The target was the bacterial microcompartment shell protein EutS: MNKERIIQEFVPGKQVTLAHLIAHPGEELAKKIGVPDAGAIGIMTLTPGETAMIAGDLAMKAADVHIGFLDRFSGALVIYGTVGAVEEALLQTVSGLGRLLNFTLCELTKS

The starting binder was an antibody Fv: VH: QVQLKQSGPGLVQPSQSLSITCTVSGFSLTNYDVHWVRQSPGKGLEWLGVIWSNGNTDYNTPFTSRLSINKDNSKSQVFFKMNSLQSNDTAIYYCARTLGRFFDYLDYWGQGTLVTVSA VL: DILLTQSPVILSVSPGERVSFSCRASQSVDIILHWYQQRTNGSPRLLIKYILLPESGIPSRFSGSGSGTDFTLSINSVESEDIADYYCQQTDTLPFTFGAGTKLELK

Co-folded model of the target and the binder:
Amino acid sequence: MNKERIIQEFVPGKQVTLAHLIAHPGEELAKKIGVPDAGAIGIMTLTPGETAMIAGDLAMKAADVHIGFLDRFSGALVIYGTVGAVEEALLQTVSGLGRLLNFTLCELTKS
Amino acid sequence: QVQLKQSGPGLVQPSQSLSITCTVSGFSLTNYDVHWVRQSPGKGLEWLGVIWSNGNTDYNTPFTSRLSINKDNSKSQVFFKMNSLQSNDTAIYYCARTLGRFFDYLDYWGQGTLVTVSA
Amino acid sequence: DILLTQSPVILSVSPGERVSFSCRASQSVDIILHWYQQRTNGSPRLLIKYILLPESGIPSRFSGSGSGTDFTLSINSVESEDIADYYCQQTDTLPFTFGAGTKLELK
């Protein structure tokens, strides 16, 4: 059954698998991920993957950030803005997923 | 604050064209998409098409031959034109927005424009 | 086109009762399903996005649930201001489509 994981009706519990802030990313990194030269980049990964749509909505409503990348199939979300805005967006999004959807959360990490 | 204000009501003769202007405020058309939806008394809500923030359009299949959506970003205006109206095109026409190219729910709606196609 | 079937057509309830609105999709729309309220003579108002996420300013008595093809909007204690038509919408696949609506009225 080559699609065994796809055929299963049940997936593991909802969680934020990564929440990370990159302060002052290098120009090369910003170019590679297709975002403007911003003060910070925020990265989240989530399971189930489609919940990245919810995370993106929460992040955009929480602070003055923009979406660089959002993929509901892989569960990846990349945001950018000022350091303060990206940090606030990530914290509020993680908190909101826990409060509204009972996600298992992870701590925000920074580099 | 965010508003979408539509041009006035219309009585339209059969076979004529409908034009509605949606003037937006509180956001930029370069960052938000504008959709058009109509509502008839017996049919409910029907999605007609969208002009994306980048200026590209998509139309619902029944309307592709007679619907044109354009915009002027600097004037904050979206222009809806539909040709060859018939009586079953009588409806309230709405413009509504979505947040950028990644989201698809309609968070703000215009007040609607009642269009009546007389027999 | 993805057909959304809403049931029932009309809900008649007393104030304070719990009520549920059903929306079924002809194929999976994942989580990309939204709910709108429309009062008489008003424009549609976004209530719930992505099945379960309330829009800002929506009272806590409104909630959504479901997945894939079966979706529910609930009001846990109906108030008179909730008298309206309620529509589901899918935006997973173009063309976007709406359900035919459920009318909420008071007994």

The site had a helical part, where hydrophobic Met53, Ile54, Met60 and Leu101 lay among charged Glu50, Asp57 and Lys61, and a strand running from Ile67 to Leu70, followed by Arg72 in a loop. Target residues carry no prefix here. Binder residues are marked H: for the heavy chain and L: for the light, numbered sequentially along each chain. All structures and outcomes were computed, with a model judging predicted interfaces, and nothing was measured.

At the start, CDR-H3 laid H:Phe102 and H:Phe103 against the strand, while CDR-L1 and CDR-L2 covered Met53, Ile54 and Leu101. Salt bridges joined L:Lys49 to Asp57, H:Asp107 to Lys61, and both L:Asp30 and L:Asp92 to Arg72. This design was the first baseline, the running best from which each trial was made and against which it was judged.

Trial 1, H:Y105F/L:L53F, ranked worse. H:Tyr105 in CDR-H3 had rested against Asp57 and hydrogen-bonded to it, and L:Leu53 in CDR-L2 had touched Ile54. Phenylalanine lacks tyrosine's hydroxyl and is bulkier than leucine, so either a lost bond or crowding could have been responsible. The variant could not be placed reliably on the target, and neither substitution was kept.

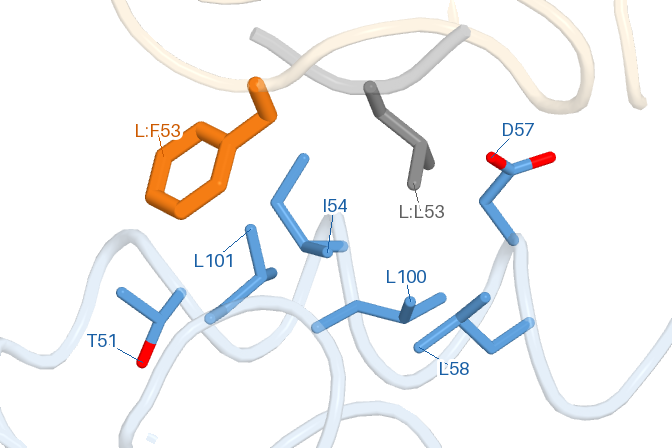
L:L53F is shown with the old side chain in gray, the new one in orange, and target residues including Ile54, Asp57 and Leu101 in blue. The close-ups each come from a single predicted structure, whose polar contacts are dashed; the text counts only contacts that most of the models share.

In trial 2, L:K49H/L:L53H ranked far worse. The framework residue L:Lys49 had paired with Asp57, although it also lay near the like charge of Lys61. Histidine, mostly neutral yet polar, probably replaced neither that salt bridge nor the greasy contact of L:Leu53 with Ile54. No dependable structure emerged, and the two effects could not be separated.

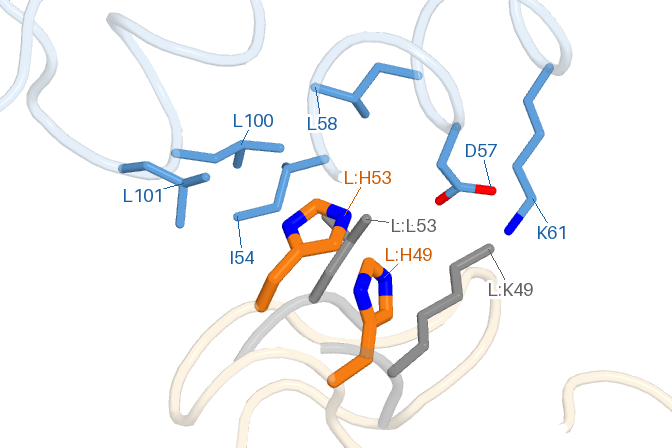
L:K49H/L:L53H appears with target residues including Ile54, Asp57 and Lys61.

The single substitution L:I32E made trial 3 rank far worse. L:Ile32 in CDR-L1 had packed against Met53 and Arg72. Glutamate might look like a natural partner for arginine, but the prediction settled on no clear arrangement. A plausible cost was placing a charge against Met53, in a region that already held L:Asp30 and L:Asp92.

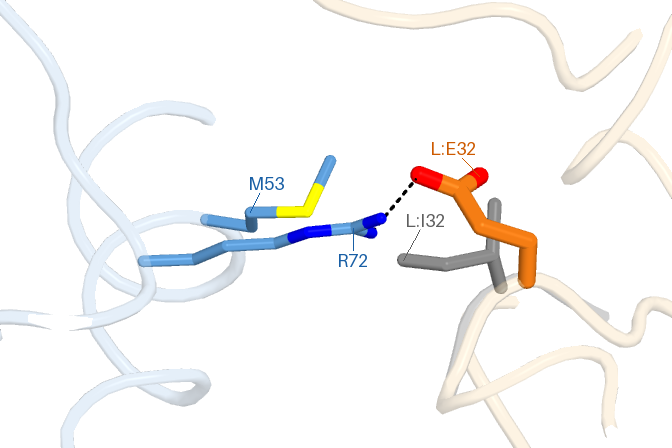
L:I32E is drawn beside target Met53 and Arg72.

Trial 4 combined H:L99I/L:I32P and ranked worse. H:Leu99 in CDR-H3 had leaned on Met60, and isoleucine branches closer to the backbone, which may have altered that fit. Proline may have bent CDR-L1 or covered less of Met53 and Arg72. The new contacts were too uncertain to support either explanation over the other.

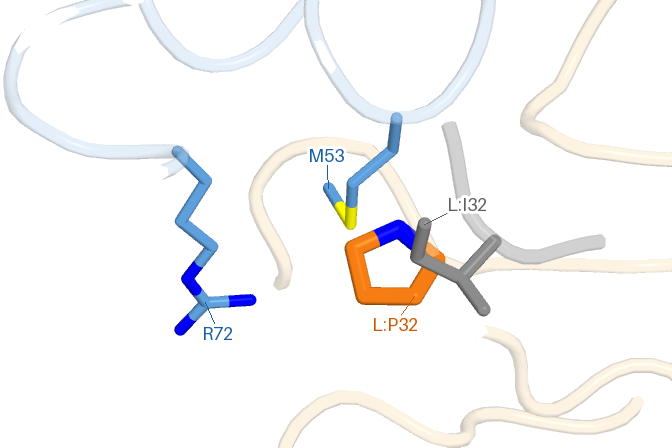
L:I32P is shown with target Met53 and Arg72.

With H:F103Y, trial 5 ranked far worse. H:Phe103 had sat between helix and strand, touching Gly56, Asp57, Ile67 and Leu70. Tyrosine adds only a hydroxyl, so the size of the loss suggested a snug pocket that accommodated an extra polar atom poorly. Where the tyrosine itself would sit remained unresolved.

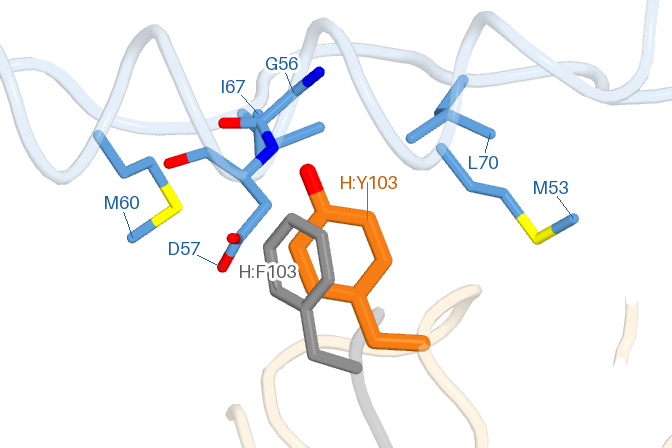
H:F103Y appears among target residues including Gly56, Asp57, Ile67 and Leu70.

Trial 6, H:F102I, also ranked far worse. The ring of H:Phe102 had lain on Ile67 and Leu70, whereas the isoleucine variant found no convincing placement. A shorter, branched side chain probably could not reproduce that broad, flat contact, despite being hydrophobic.

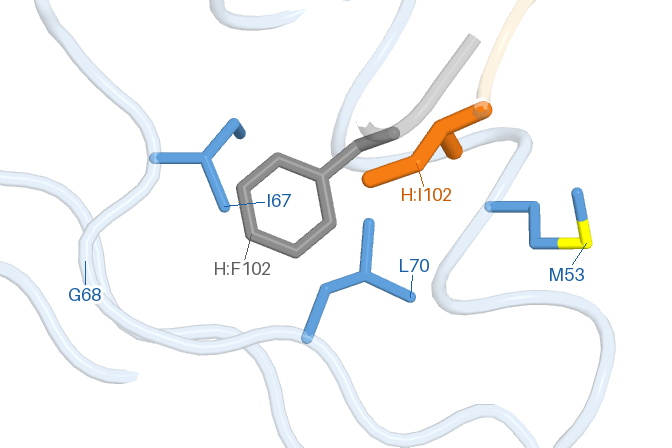
H:F102I is drawn with target Met53, Ile67, Gly68 and Leu70.

H:F102M followed in trial 7 and ranked far worse too. Methionine is longer and more flexible than isoleucine, but again the complex was poorly defined. Together, the two trials suggested that Ile67 and Leu70 were best covered by an aromatic ring.

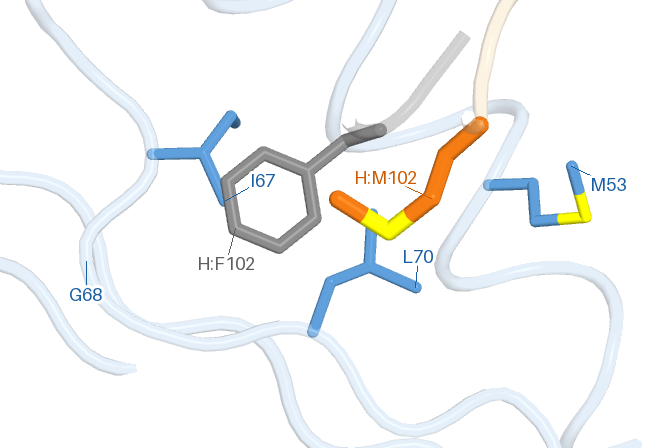
H:F102M is shown near target Met53, Ile67, Gly68 and Leu70.

In trial 8, L:D92F ranked worse, leaving the starting design as the baseline. L:Asp92 in CDR-L3 had formed a salt bridge with Arg72, which phenylalanine cannot make. Losing it was the simplest explanation, although the ring's own contacts could not be established.

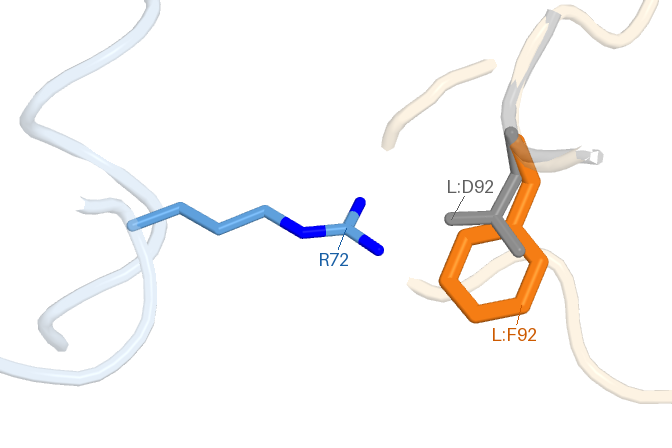
L:D92F, laid onto the earlier design's pose, appears beside target Arg72.

Trial 9 introduced H:F102W/L:D30S, ranked better and became the baseline. H:Trp102 kept the contacts with Ile67 and Leu70, reached Phe69, and hydrogen-bonded to the backbone of Ile67, as its ring NH allows. In CDR-L1, L:Asp30 had bridged to Arg72 but sat close to the like charge of Glu50. Serine gave up the bridge and replaced that repulsion with a hydrogen bond to Glu50. Nearby, L:Ile32 lost its packing against Met53. Both substitutions offered plausible gains, and this trial alone could not divide the credit.

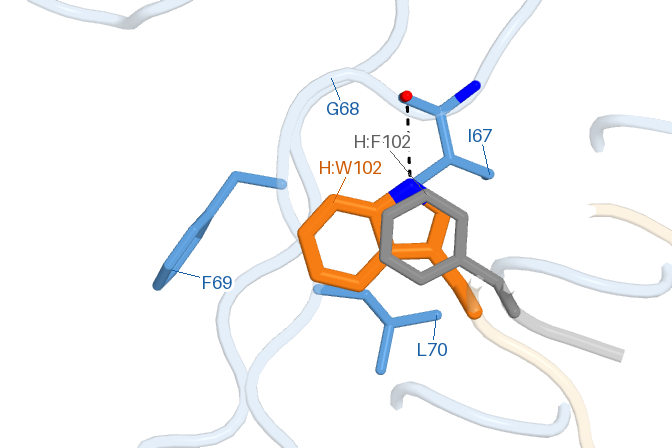
H:F102W is drawn with target Ile67, Gly68, Phe69 and Leu70.

Against this new baseline, H:R101F ranked worse in trial 10. Neither arginine nor phenylalanine at this CDR-H3 position made a lasting contact with EutS, so direct contacts did not explain the result. H:Phe103 lost a contact with Met53, which may have reflected a shift in the loop.

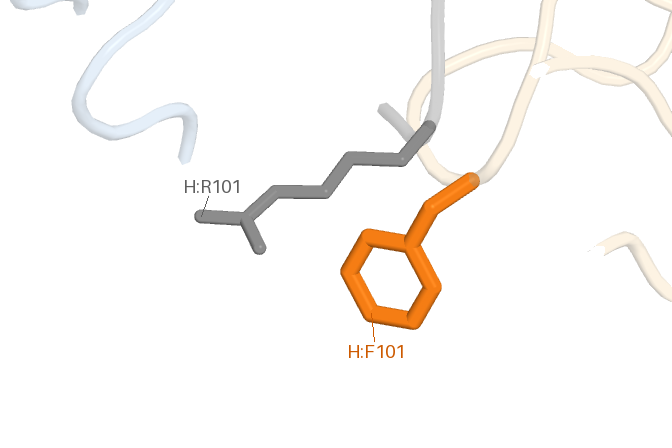
H:R101F is shown with no target residue close enough to be drawn.

Trial 11, H:W102Y, ranked worse. Tyrosine still covered Ile67 and Leu70, but it lost both the contact with Phe69 and the backbone hydrogen bond to Ile67. Its smaller ring apparently engaged less of the strand, and its hydroxyl found no partner on the target.

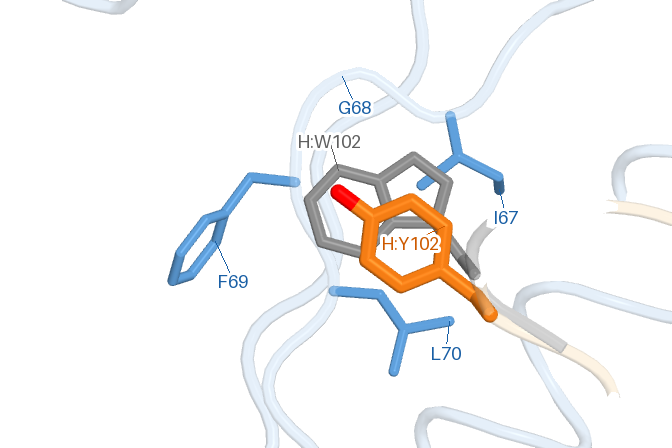
H:W102Y appears alongside target Ile67, Gly68, Phe69 and Leu70.

The pair H:Y105P/L:S30D ranked far worse in trial 12. It removed two hydrogen-bonding side chains, H:Tyr105 at Asp57 and L:Ser30 at Glu50, and left no trustworthy picture of the complex. Proline may have distorted CDR-H3, and aspartate presumably restored the repulsion with Glu50, but their shares of the loss were unknown.

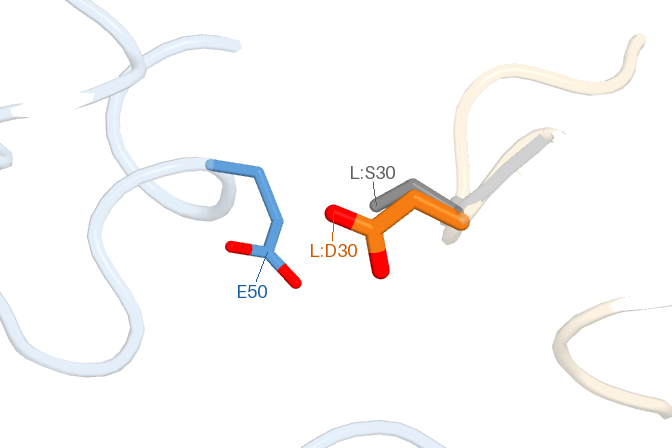
L:S30D, laid onto the earlier design's pose, is shown with target Glu50.

Trial 13 reversed a charge with L:K49E and ranked better, so the substitution was carried forward. Lysine had paired with Asp57 while lying close to Lys61. Glutamate did the opposite, forming a salt bridge with Lys61 while still touching the like-charged Asp57. Each residue thus had one attraction and one repulsion, and the result suggested that Lys61 was the more useful partner. New packing of L:Tyr50 against Asp57 and of L:Leu53 against Ile54 may also have helped, although H:Phe103 lost contact with Met53.

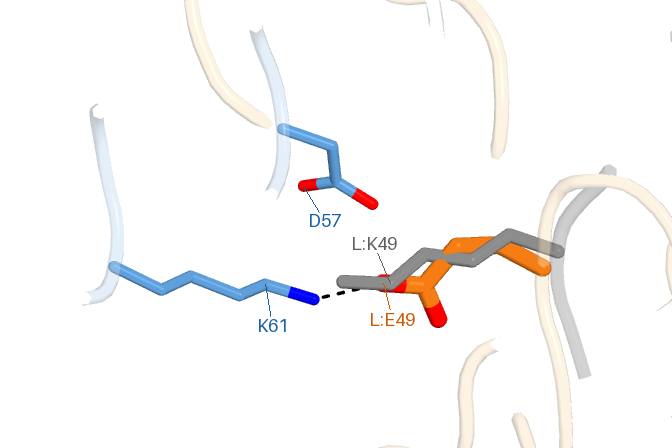
L:K49E is drawn with target Asp57 and Lys61.

In trial 14, H:W102S/H:F103Y ranked far worse. Serine only grazed Met53 and Leu70, where tryptophan had covered the strand and bonded to its backbone. H:Tyr103 hydrogen-bonded to the backbone of Met53 and Asp57 and packed along the helix, but let go of Ile67. Elsewhere, H:Leu99 gained packing against Met60, L:Ser30 against Glu50 and L:Ile31 against Thr51, while L:Tyr50 left Asp57. The added contacts apparently could not make up for uncovering the strand, and trial 5 suggested that tyrosine bore some of the cost.

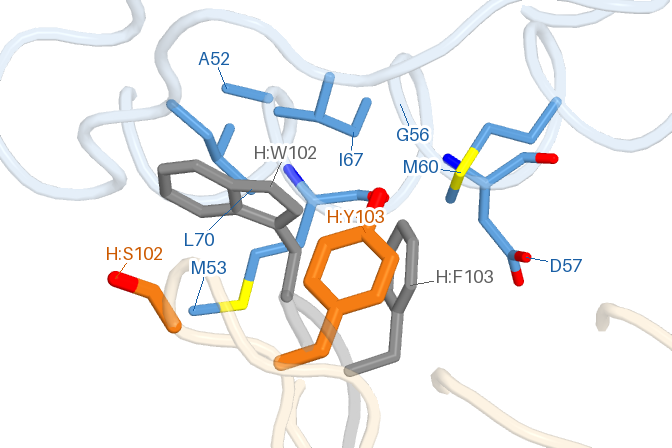
H:W102S/H:F103Y appears with target residues including Met53, Asp57, Ile67 and Leu70.

L:I32F ranked better in trial 15 and joined the baseline. By this stage L:Ile32 only brushed Met53 and Arg72, and phenylalanine packed against both, although L:Tyr50 lost its contact with Asp57. The larger ring probably filled a gap, and aromatic faces generally suit both methionine's sulfur and arginine's flat, charged end.

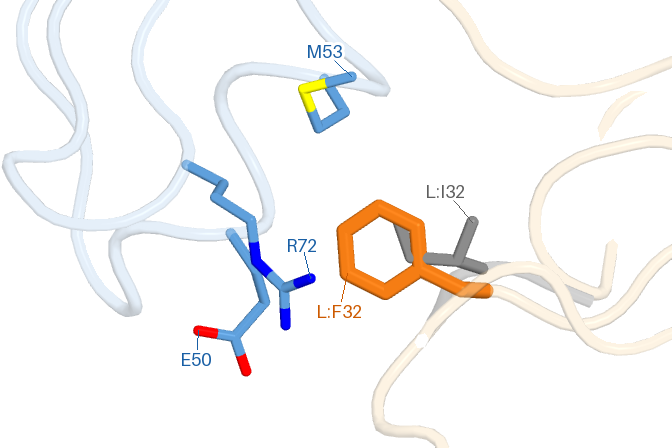
L:I32F is shown with target Glu50, Met53 and Arg72.

Trial 16, the reversion H:W102F, ranked about the same, and the baseline kept tryptophan. Both rings lay on Ile67, Gly68, Phe69 and Leu70, and in this baseline tryptophan no longer showed its backbone hydrogen bond. This hinted that L:D30S had mattered in trial 9, though the intervening substitutions made that inference uncertain.

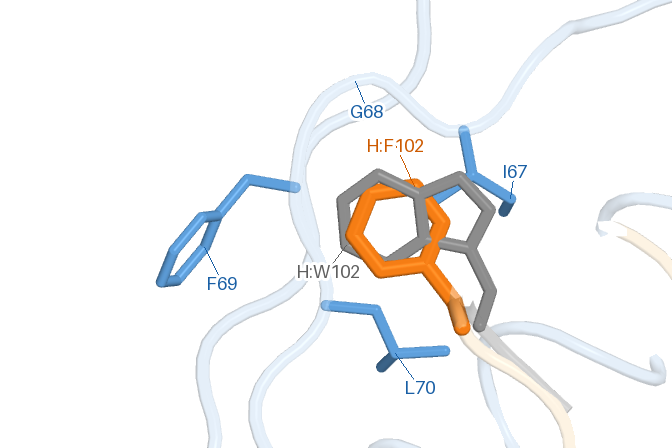
H:W102F is drawn beside target Ile67, Gly68, Phe69 and Leu70.

The best design overall came from trial 15: VH: QVQLKQSGPGLVQPSQSLSITCTVSGFSLTNYDVHWVRQSPGKGLEWLGVIWSNGNTDYNTPFTSRLSINKDNSKSQVFFKMNSLQSNDTAIYYCARTLGRWFDYLDYWGQGTLVTVSA VL: DILLTQSPVILSVSPGERVSFSCRASQSVSIFLHWYQQRTNGSPRLLIEYILLPESGIPSRFSGSGSGTDFTLSINSVESEDIADYYCQQTDTLPFTFGAGTKLELK

It carried H:F102W/L:D30S/L:I32F/L:K49E, ranked far better than the start, and had a confidently predicted interface.

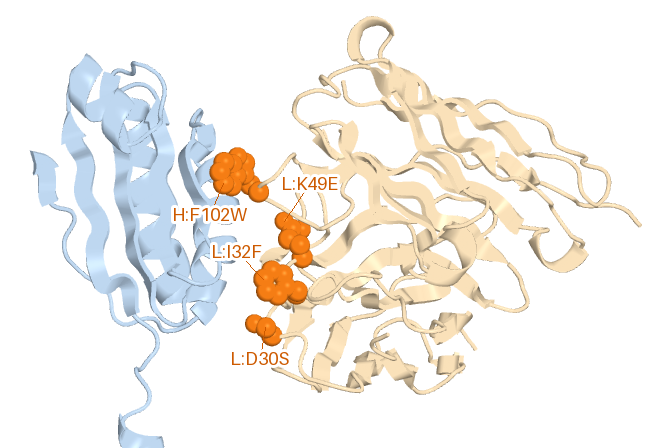
The whole final complex is shown with EutS in pale blue, the binder in pale orange, and the side chains that differ from the start as orange spheres.

For a binder to this face of EutS, the predictions favored an aromatic core: tryptophan or phenylalanine at H:102 over the Ile67 to Leu70 strand, phenylalanine at H:103 between strand and helix, and phenylalanine at L:32 against Met53 and Arg72. Around that core, they favored glutamate at L:49 facing Lys61, which L:Glu55 also engaged, and aspartate at L:92 facing Arg72. The best design also had L:Ser30 bonded to Glu50, H:Tyr105 bonded to Asp57 and L:Leu53 on Ile54, though these positions were changed only in pairs. L:Ile31, L:Tyr50 and L:Leu52 covered the hydrophobic helical surface and were never varied. The predictions argued against nonaromatic side chains at H:102, tyrosine at H:102 or H:103, a negative charge at L:32, and phenylalanine at H:101 or L:92. With less certainty, they also disfavored proline at L:32 or H:105 and an acid at L:30 beside Glu50.